A tyrosine, the only aromatic residue of the site, stands at the edge of a largely aliphatic, helical patch on an antitoxin Xre/MbcA/ParS-like toxin-binding domain-containing protein from Thauera. That patch was the target of a 116-residue nanobody. All structures and all effects on binding described here were computed from a model of the interface, and none was measured.

Target sequence: MLEAGEDAKRLILAGDDMLTVSVAAALTGCSVYELSRRRRSNLVLALSVLPGEGVGAYRFPAFQFEPRVCEVMPQLLALIGPGRAWQLYDFLRHPEPLLQGCIPLDLLRCGRAAEVMHVARSAARLEQGAH

Starting nanobody: QVQLQESGGGLVQPGGSLRLSCAASGDVRRIILMGWYRQSPGKQRELVATIESDGRTYHVYSVKGRFTISRENAKNAWYLQMNSLKPEDTGVYYCHAILDEYTDSWGQGTQVTVSS

Folding the sequences together gives this model.
């Protein structure tokens, strides 16, 4: 499957669930500077069409701030590593064969994080090994 | 810098409505995000709603459908229309302006009390 092109990414990032840095900072109770620091340190999921476009180009998926999702986001970010935000987003939002076709984000919302994390660890290792 | 002044708070019965206003002065052209926050007794200050310079809004789940943030460009004023008020909406409401990643400004707050 080809990686989504720039136009597809722009459509995704225009969605109501994609927060600007200012709104995400307001929601998390931190400054824009602190949230930007967290993004640069791979401590928050942030997406952009092109890397390096500056703080205004990033969008923050709102689902990561939900209580049950935010509990596992640090582990998920660490597993994928910096520079792979779209890969993590795609994993969370699409049916996963190793989860019987369930969408990982839906399972996190239902309190089944252990199943999602087990599969995420397996997927990350297989992907790294293919290089 | 930017100075913010809230008004419109008061005492209201459950189910009632209030409209809060936030007037901005100073470098108002620099504002990229306006927000309303509230602080209930014994709790930390929490976000209620935001409006971006392009008009895009965000409302937290607990007020979605009941509260509406808006702006009046000509007056450098922002509003929070609060309908179907509940006792848990009681608190001090603050408007907040973000100008850039390092600079923001808070109003002094206006008291909202929802009581039978």
């Amino acid at each position: 499957m080809l990686e989504a092109g720039e136009d597809a990414k722009r459509l995704i990032l225009a969605g109501d669930d994609m927060l600007t840095v200012s709104v995400a900072a307001a929601l998390t109770g931190c400054s824009v500077y602190e949230l930007s620091r967290r993004r640069r340190s791979n401590l928050v999921l942030a997406l952009s069409v092109l890397p390096g476009e500056g703080v205004g180009a990033y969008r923050f998926p709102a689902f990561q701030f939900e209580p049950r999702v935010c509990e596992v986001m640090p582990q998920l970010l660490a597993l994928i590593g910096p520079g792979r935000a779209w890969q993590l987003y795609d994993f969370l939002r699409h049916p996963e064969p190793l989860l019987q076709g369930c969408i990982p984000l839906d399972l996190l919302r239902c309190g089944r994080a252990a199943e999602v994390m087990h599969v995420a660890r397996s997927a990350a290792r297989l992907e790294q090994g293919a290089h | 810098q930017v100075q913010l002044q809230e008004s419109g708070g008061g005492l209201v019965q459950p189910g009632g409505s209030l409209r809060l206003s936030c007037a901005a002065s100073g470098d108002v052209r620099r504002i990229i995000l306006m927000g309303w926050y509230r602080q209930s007794p014994g709790k930390q200050r929490e976000l209620v709603a935001t409006i971006e310079s392009d008009g895009r809004t965000y409302h937290v789940y607990s007020v979605k459908g009941r509260f509406t943030i808006s702006r009046e460009n000509a007056k450098n004023a922002w509003y929070l229309q609060m309908n179907s008020l509940k006792p848990e909406d009681t608190g001090v409401y603050y408007c907040h302006a973000i100008l850039d990643e390092y600079t923001d400004s808070w109003g002094q707050g206006t008291q909202v009390t929802v009581s039978s």

Residues are numbered sequentially along each chain, not by an antibody scheme. In the starting model, the binder's Leu33 (CDR1) lay against target Ser22 and Val23, framework Tyr37 against target Ala26, and framework Leu47 against target Ala26 and Leu27. In CDR2, Glu52 hydrogen-bonded to target Thr20, Arg56 reached the target backbone, and Tyr58 covered target Leu19, Val23 and Leu27. In CDR3, Glu101 met target Val32 and Tyr102 met the target's tyrosine, Tyr33. Each trial edited the best binder so far, called the parent sequence, and was compared with it.

When Ile32Phe was applied, predicted binding weakened sharply. The binder's Ile32, in CDR1, had only grazed target Ser22, and with phenylalanine there the model found no reliable binding arrangement. The ring may have been hard to accommodate among the neighbouring side chains of this parent sequence, which was retained.

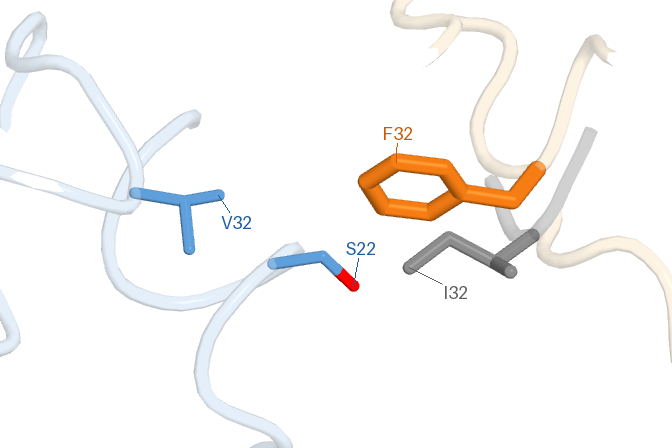
Ile32Phe near target Ser22 and Val32, with the old side chain in gray, the new one in orange and target residues in blue. Throughout, dashed lines are the polar contacts of just the one model drawn; only those that persist from model to model count as bonds in the text.

By the model's reckoning, Arg56Asn + Tyr58Ile + Ile98Leu + Glu101Tyr was a far weaker binder than the parent sequence. The edits replaced the main CDR2 contacts with target Gly15, Met18, Leu19, Val23 and Leu27, together with CDR3 contacts around target Val32. No dependable complex emerged, and the loss could not be assigned to any one edit. All were discarded.

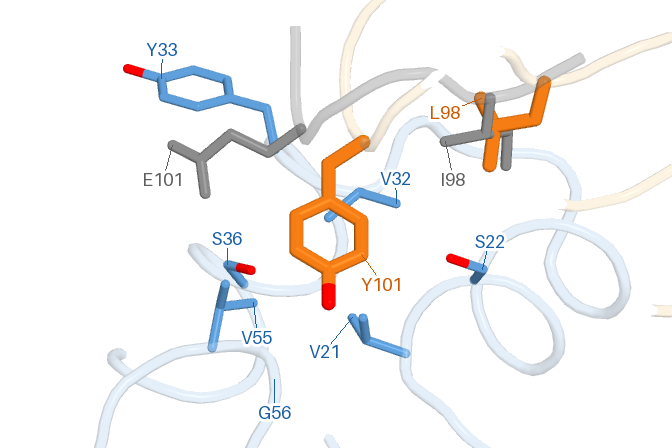
Glu101Tyr and Ile98Leu, with target residues including Ser22, Val32 and Tyr33.

For Leu33His + Tyr58Phe + Glu101Asp + Tyr102Phe, computed binding was lower. The binder's His33 and Phe58 kept the contacts of the residues they replaced. The shorter Asp101, however, lost target Val32, while Phe102 left target Tyr33 for Val21, Val32 and Val55. This CDR3 rearrangement was a plausible cause, though the edits were not separated, and the set was dropped.

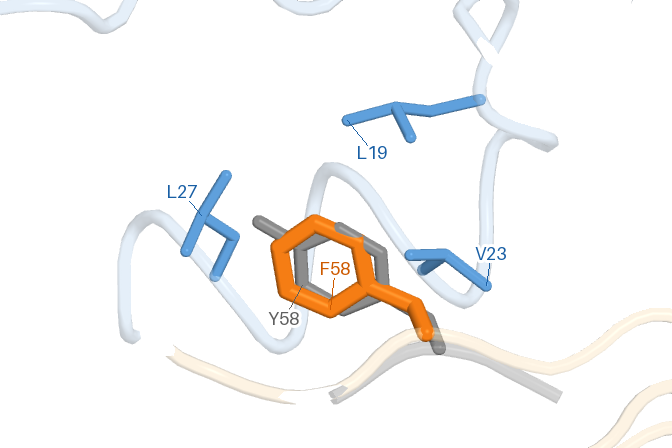
Tyr58Phe beside target Leu19, Val23 and Leu27.

With Glu101Leu in place, the modelled binder roughly matched the parent sequence. Leucine kept the contact with target Val32, added one with Tyr33 and formed a backbone-to-backbone hydrogen bond to that tyrosine. The result suggested that the glutamate's charge was dispensable and that a nonpolar surface could serve instead. Without a clear gain, Glu101 stayed.

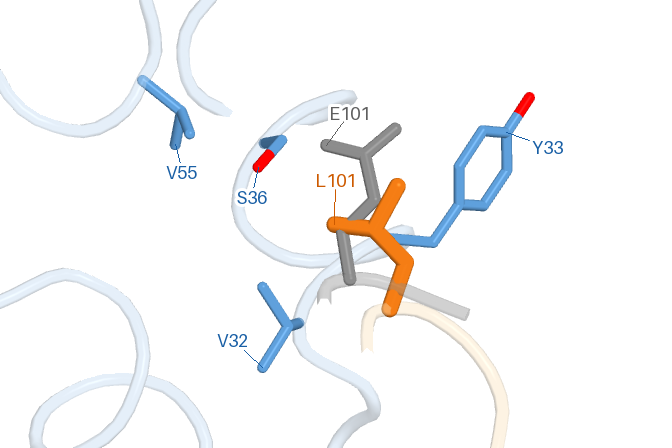
Glu101Leu with target Val32, Tyr33, Ser36 and Val55.

Arg56Ser was predicted to strengthen binding. The binder's Arg56 had hydrogen-bonded to the backbone of target Gly15 and Met18, but it also placed a positive charge close to target Arg59. Serine made no lasting contact at all, so relief of that repulsion may have outweighed the lost bonds. The variant became the parent sequence. In its model, the binder's Glu101 also lay against target Tyr33 and bonded to it backbone to backbone.

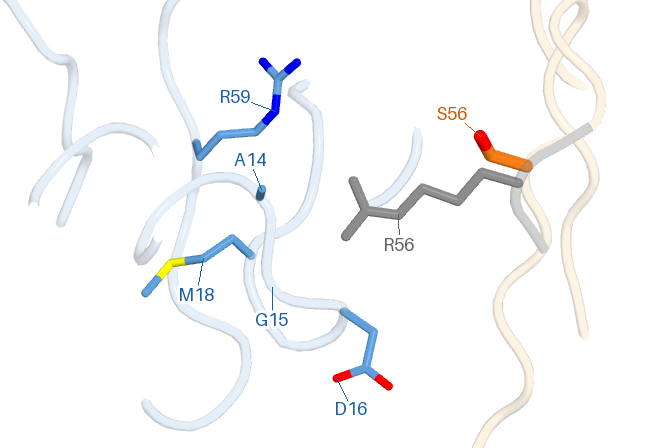
Arg56Ser near target Gly15, Asp16, Met18 and Arg59.

The model judged the Ile98Met variant a weaker binder than the new parent sequence. Ile98, in CDR3, had rested on target Val32, and methionine kept that contact while also reaching Ser22. The contacts did not account for the decline, and the edit was not kept.

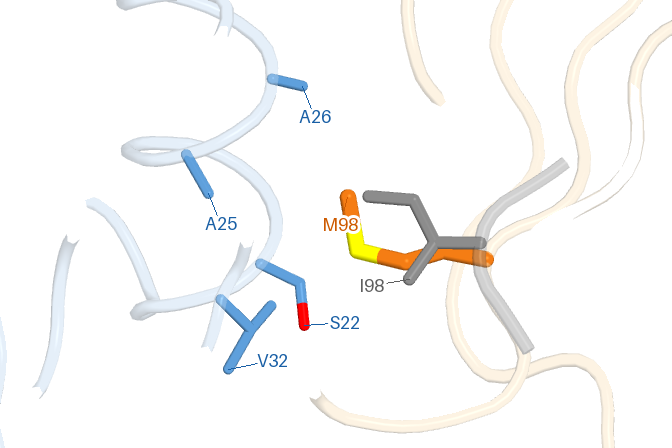
Ile98Met among target Ser22, Ala25, Ala26 and Val32.

For Leu33Met, predicted binding was much lower. The binder's Leu33 had fitted against target Ser22 and Val23, whereas the methionine variant had no well-defined placement. Both side chains are hydrophobic, which suggested that shape mattered here as well as polarity. Leucine was retained.

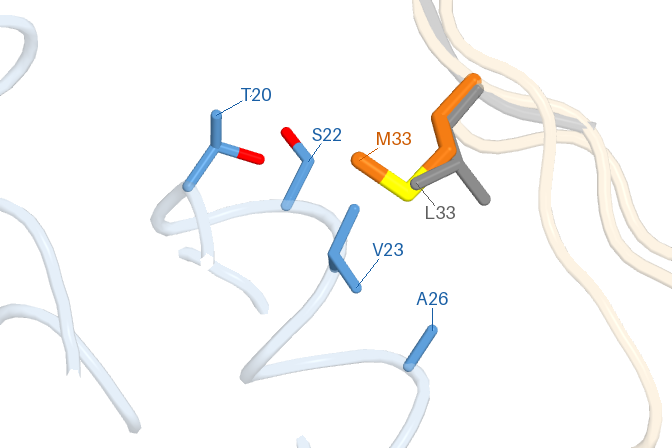
Leu33Met, laid onto the earlier pose, with target Thr20, Ser22, Val23 and Ala26.

With Leu33Asp in place, the binder was expected to fall far short of the parent sequence, and it could not be docked with confidence. Aspartate resembles leucine in outline, but burying its carboxylate against target Val23 would probably cost hydration with little in return. The edit was rejected.

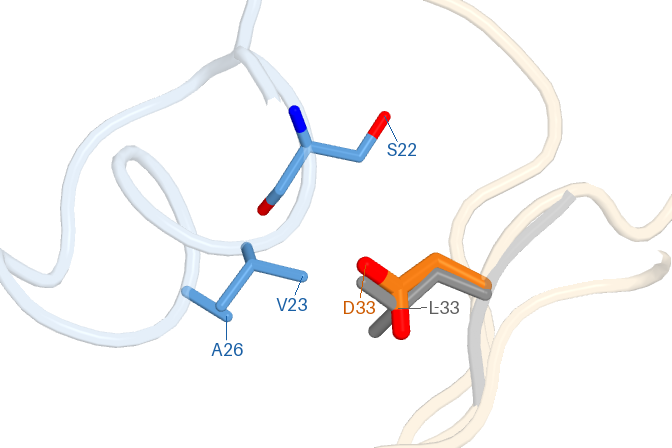
Leu33Asp, laid onto the earlier pose, with target Ser22, Val23 and Ala26.

When Thr50Asn was applied, modelled binding weakened greatly. Thr50, in the binder's CDR2, had made only glancing contact with target Val23 and Ala26, yet its replacement left the complex unresolved. A larger, more polar amide may have been poorly suited to the edge of this nonpolar surface. Thr50 stayed.

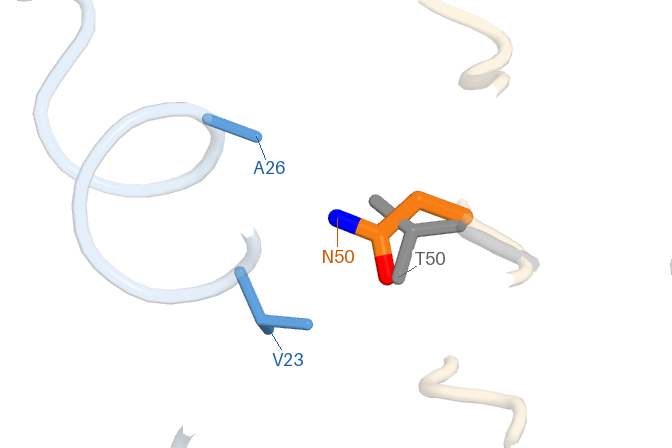
Thr50Asn, laid onto the earlier pose, with target Val23 and Ala26.

By the model's reckoning, Thr50Leu + Ile98Val + Glu101Arg + Tyr102Phe bound far more weakly than the parent sequence. Besides enlarging binder position 50, the set altered the CDR3 residues that held target Val32 and Tyr33 and reversed the charge at 101. With no trustworthy structure to inspect, the cause remained open, and none of the edits was carried forward.

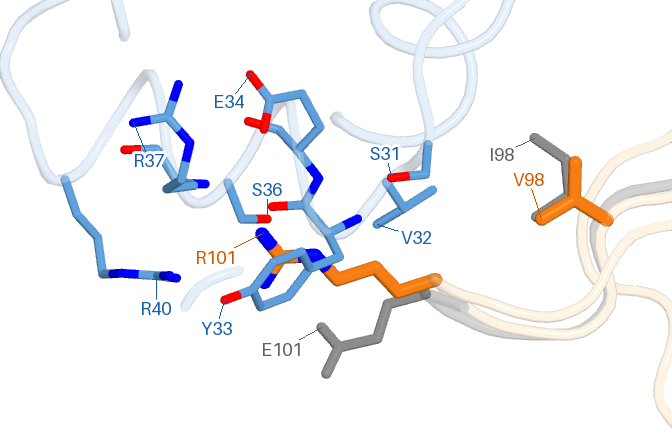
Glu101Arg and Ile98Val, laid onto the earlier pose, with target residues including Val32, Tyr33, Arg37 and Arg40.

For Ile32Tyr + Asp54Asn + Ile98Met + Glu101Tyr, computed binding was also much lower. The binder's Asp54 had no consistent target contact, but the other edits put bulkier or longer side chains near target Ser22, Val32 and Tyr33. Crowding was possible, although the model gave no firm arrangement in which to check it. The parent sequence was unchanged.

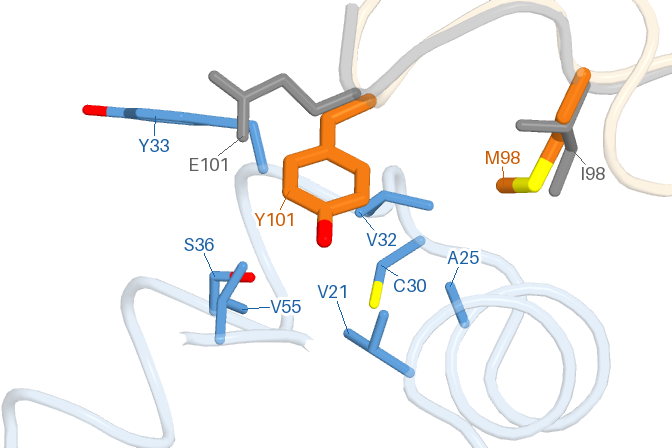
Glu101Tyr and Ile98Met, laid onto the earlier pose, with target residues including Ala25, Val32 and Tyr33.

With Leu33Val in place, the binder was predicted to underperform the parent sequence by a wide margin, again without a settled binding mode. Valine is shorter and branches nearer the backbone, so it may have failed to fill the space against target Ser22 and Val23. As with methionine, hydrophobicity alone seemed insufficient, and leucine remained.

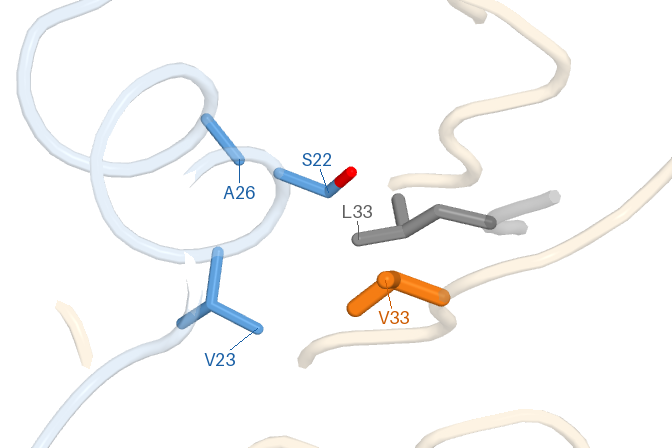
Leu33Val facing target Ser22, Val23 and Ala26.

Glu101Thr was expected to weaken binding. Threonine lost the glutamate's contacts with target Val32 and Tyr33, including the backbone hydrogen bond. The binder's Ile98 picked up target Ser22 and its Tyr102 picked up target Val32 and Val55, but these gains apparently did not compensate. The edit was dropped.

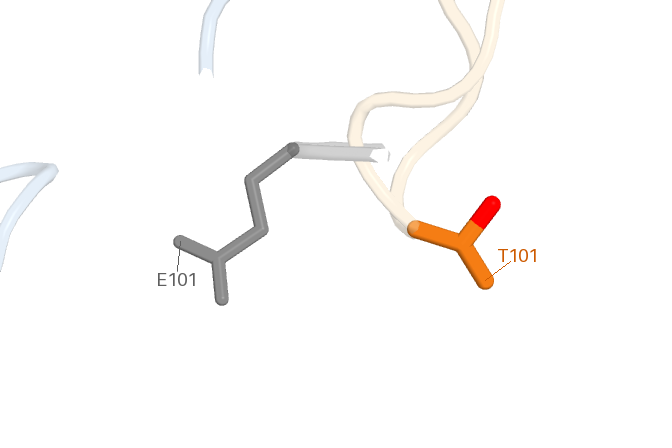
Glu101Thr, with the old binder laid onto the new pose and no target residue close enough to be drawn.

The model rated the Ile98Trp variant a far weaker binder than the parent sequence and could not place it reliably. The rigid indole was probably too large for the space that Ile98 occupied beside target Val32. Isoleucine was kept.

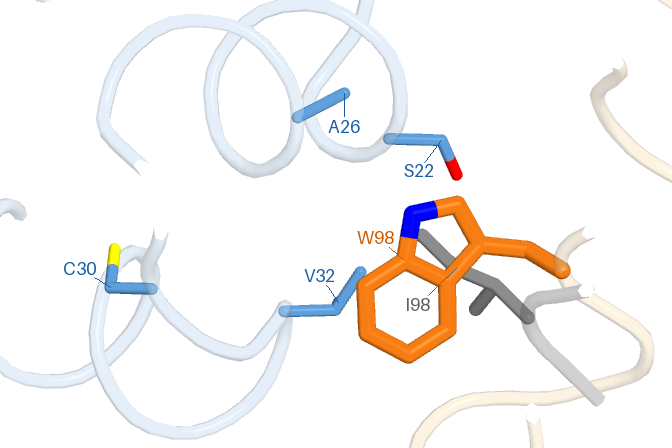
Ile98Trp with target Ser22, Ala26, Cys30 and Val32.

For Glu101Asp, predicted binding was much lower. Aspartate still made a backbone hydrogen bond to target Tyr33 but no longer nestled against that residue or Val32. The binder shifted on the target, and its Tyr102 moved onto Val32. Since leucine had been tolerated earlier while threonine and aspartate were not, position 101 seemed to need enough aliphatic surface more than a negative charge. Glu101 stayed.

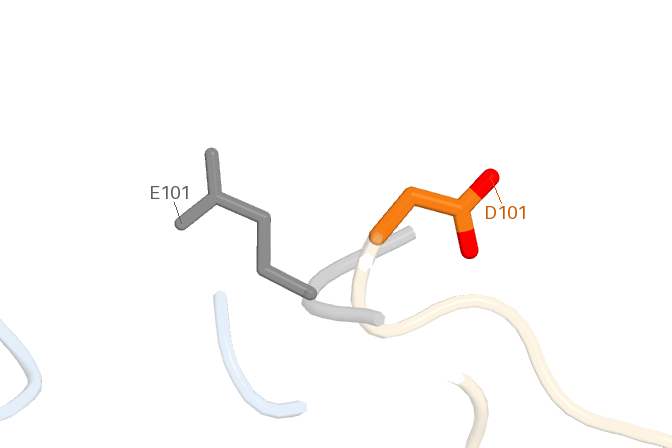
Glu101Asp, with the old binder laid onto the new pose and no target residue near enough to be shown.

With Tyr102Arg in place, the binder was predicted to outbind the parent sequence. Arginine kept the contact with target Tyr33, and the neighbouring Glu101 gained a backbone-to-backbone hydrogen bond with target Val32. Arginine can lie along an aromatic ring and form a cation–π interaction, so that pairing, or a better seated CDR3 backbone, may explain the gain. The edit was carried forward.

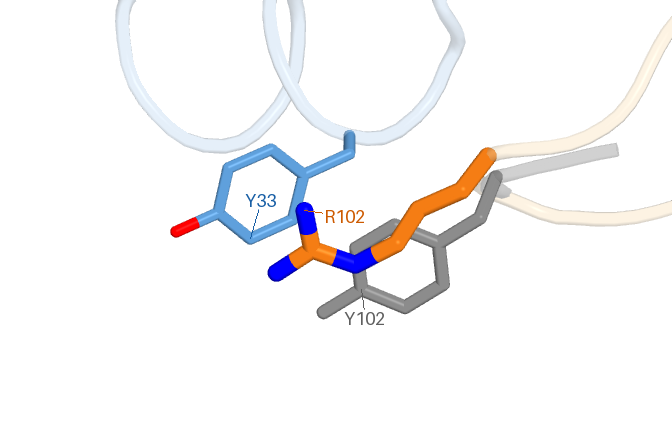
Tyr102Arg beside target Tyr33.

When Ile32Phe + Tyr58Phe + Ile98Met + Asp104Ser was applied, modelled binding strengthened. The binder's Phe32 now pressed against target Ser22 and Val32, while Met98 lay on target Ala25 and Ala26 in place of the isoleucine's contact with Val32. Phe58 kept target Leu19 and Val23, and binder position 104 made no persistent contact before or after. Ile32Phe and Ile98Met had each been unfavourable alone in earlier parent sequences. They may have complemented each other here, the ring taking over Val32 as methionine moved aside, but no variant isolated that pairing. The whole set was adopted.

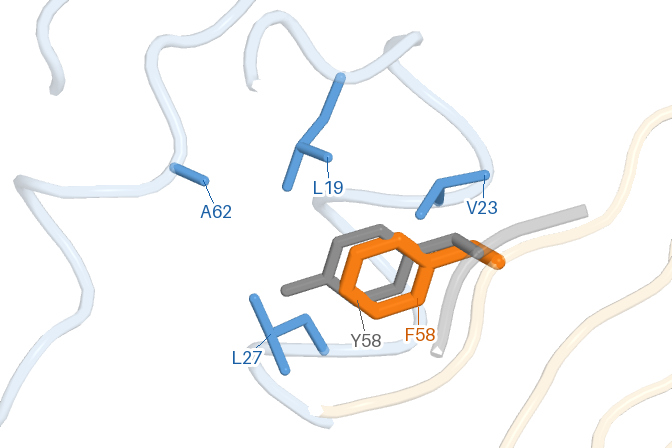
Tyr58Phe with target Leu19, Val23, Leu27 and Ala62.

By the model's reckoning, the Phe58Leu variant was a far weaker binder than the parent sequence. Leucine still touched target Val23 but lost Leu19, which suggested that an aromatic ring was needed to span both. Phe58 was retained.

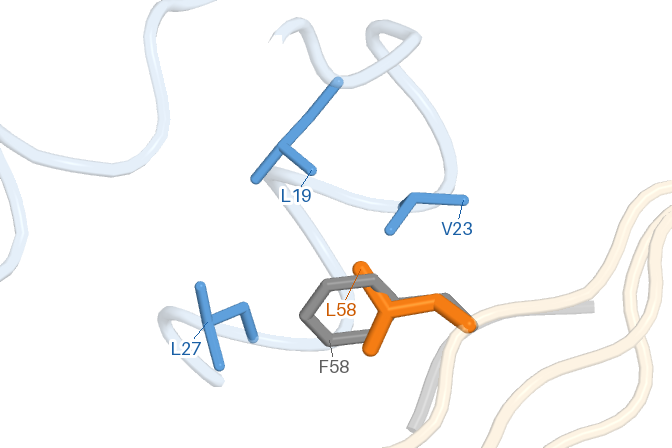
Phe58Leu beside target Leu19, Val23 and Leu27.

The best design overall carried Ile32Phe + Arg56Ser + Tyr58Phe + Ile98Met + Tyr102Arg + Asp104Ser. It was predicted to bind far better than the starting nanobody, with a confidently modelled interface.

Final nanobody: QVQLQESGGGLVQPGGSLRLSCAASGDVRRIFLMGWYRQSPGKQRELVATIESDGSTFHVYSVKGRFTISRENAKNAWYLQMNSLKPEDTGVYYCHAMLDERTSSWGQGTQVTVSS

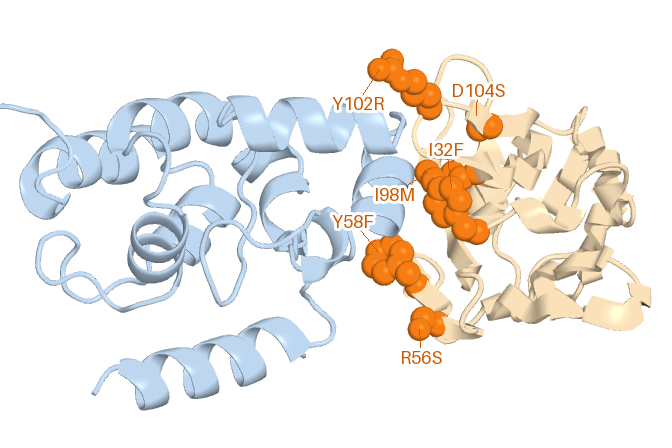
The whole final complex, with the target in pale blue, the binder in pale orange and side chains that differ from the start as orange spheres.

Taken together, the predictions favoured closely fitted nonpolar side chains over the target's helical patch. These were leucine at binder position 33 against target Ser22 and Val23, and an aromatic ring at 58 across target Leu19 and Val23. Phenylalanine at 32 and methionine at 98 covered target Ser22, Ala25, Ala26 and Val32, but were favoured only within a combined set of edits. The binder's Tyr37 and Leu47 on target Ala26 and Leu27, and its Glu52 bonded to target Thr20, persisted without being tested. At target Val32 and Tyr33, the model preferred glutamate or leucine at binder position 101, with backbone hydrogen bonding, and arginine at 102. Near target Arg59, it preferred a small, neutral serine to arginine at binder position 56. The predictions argued against replacing the binder's Leu33 or Thr50, and against leucine at 58, tryptophan at 98, and threonine or aspartate at 101.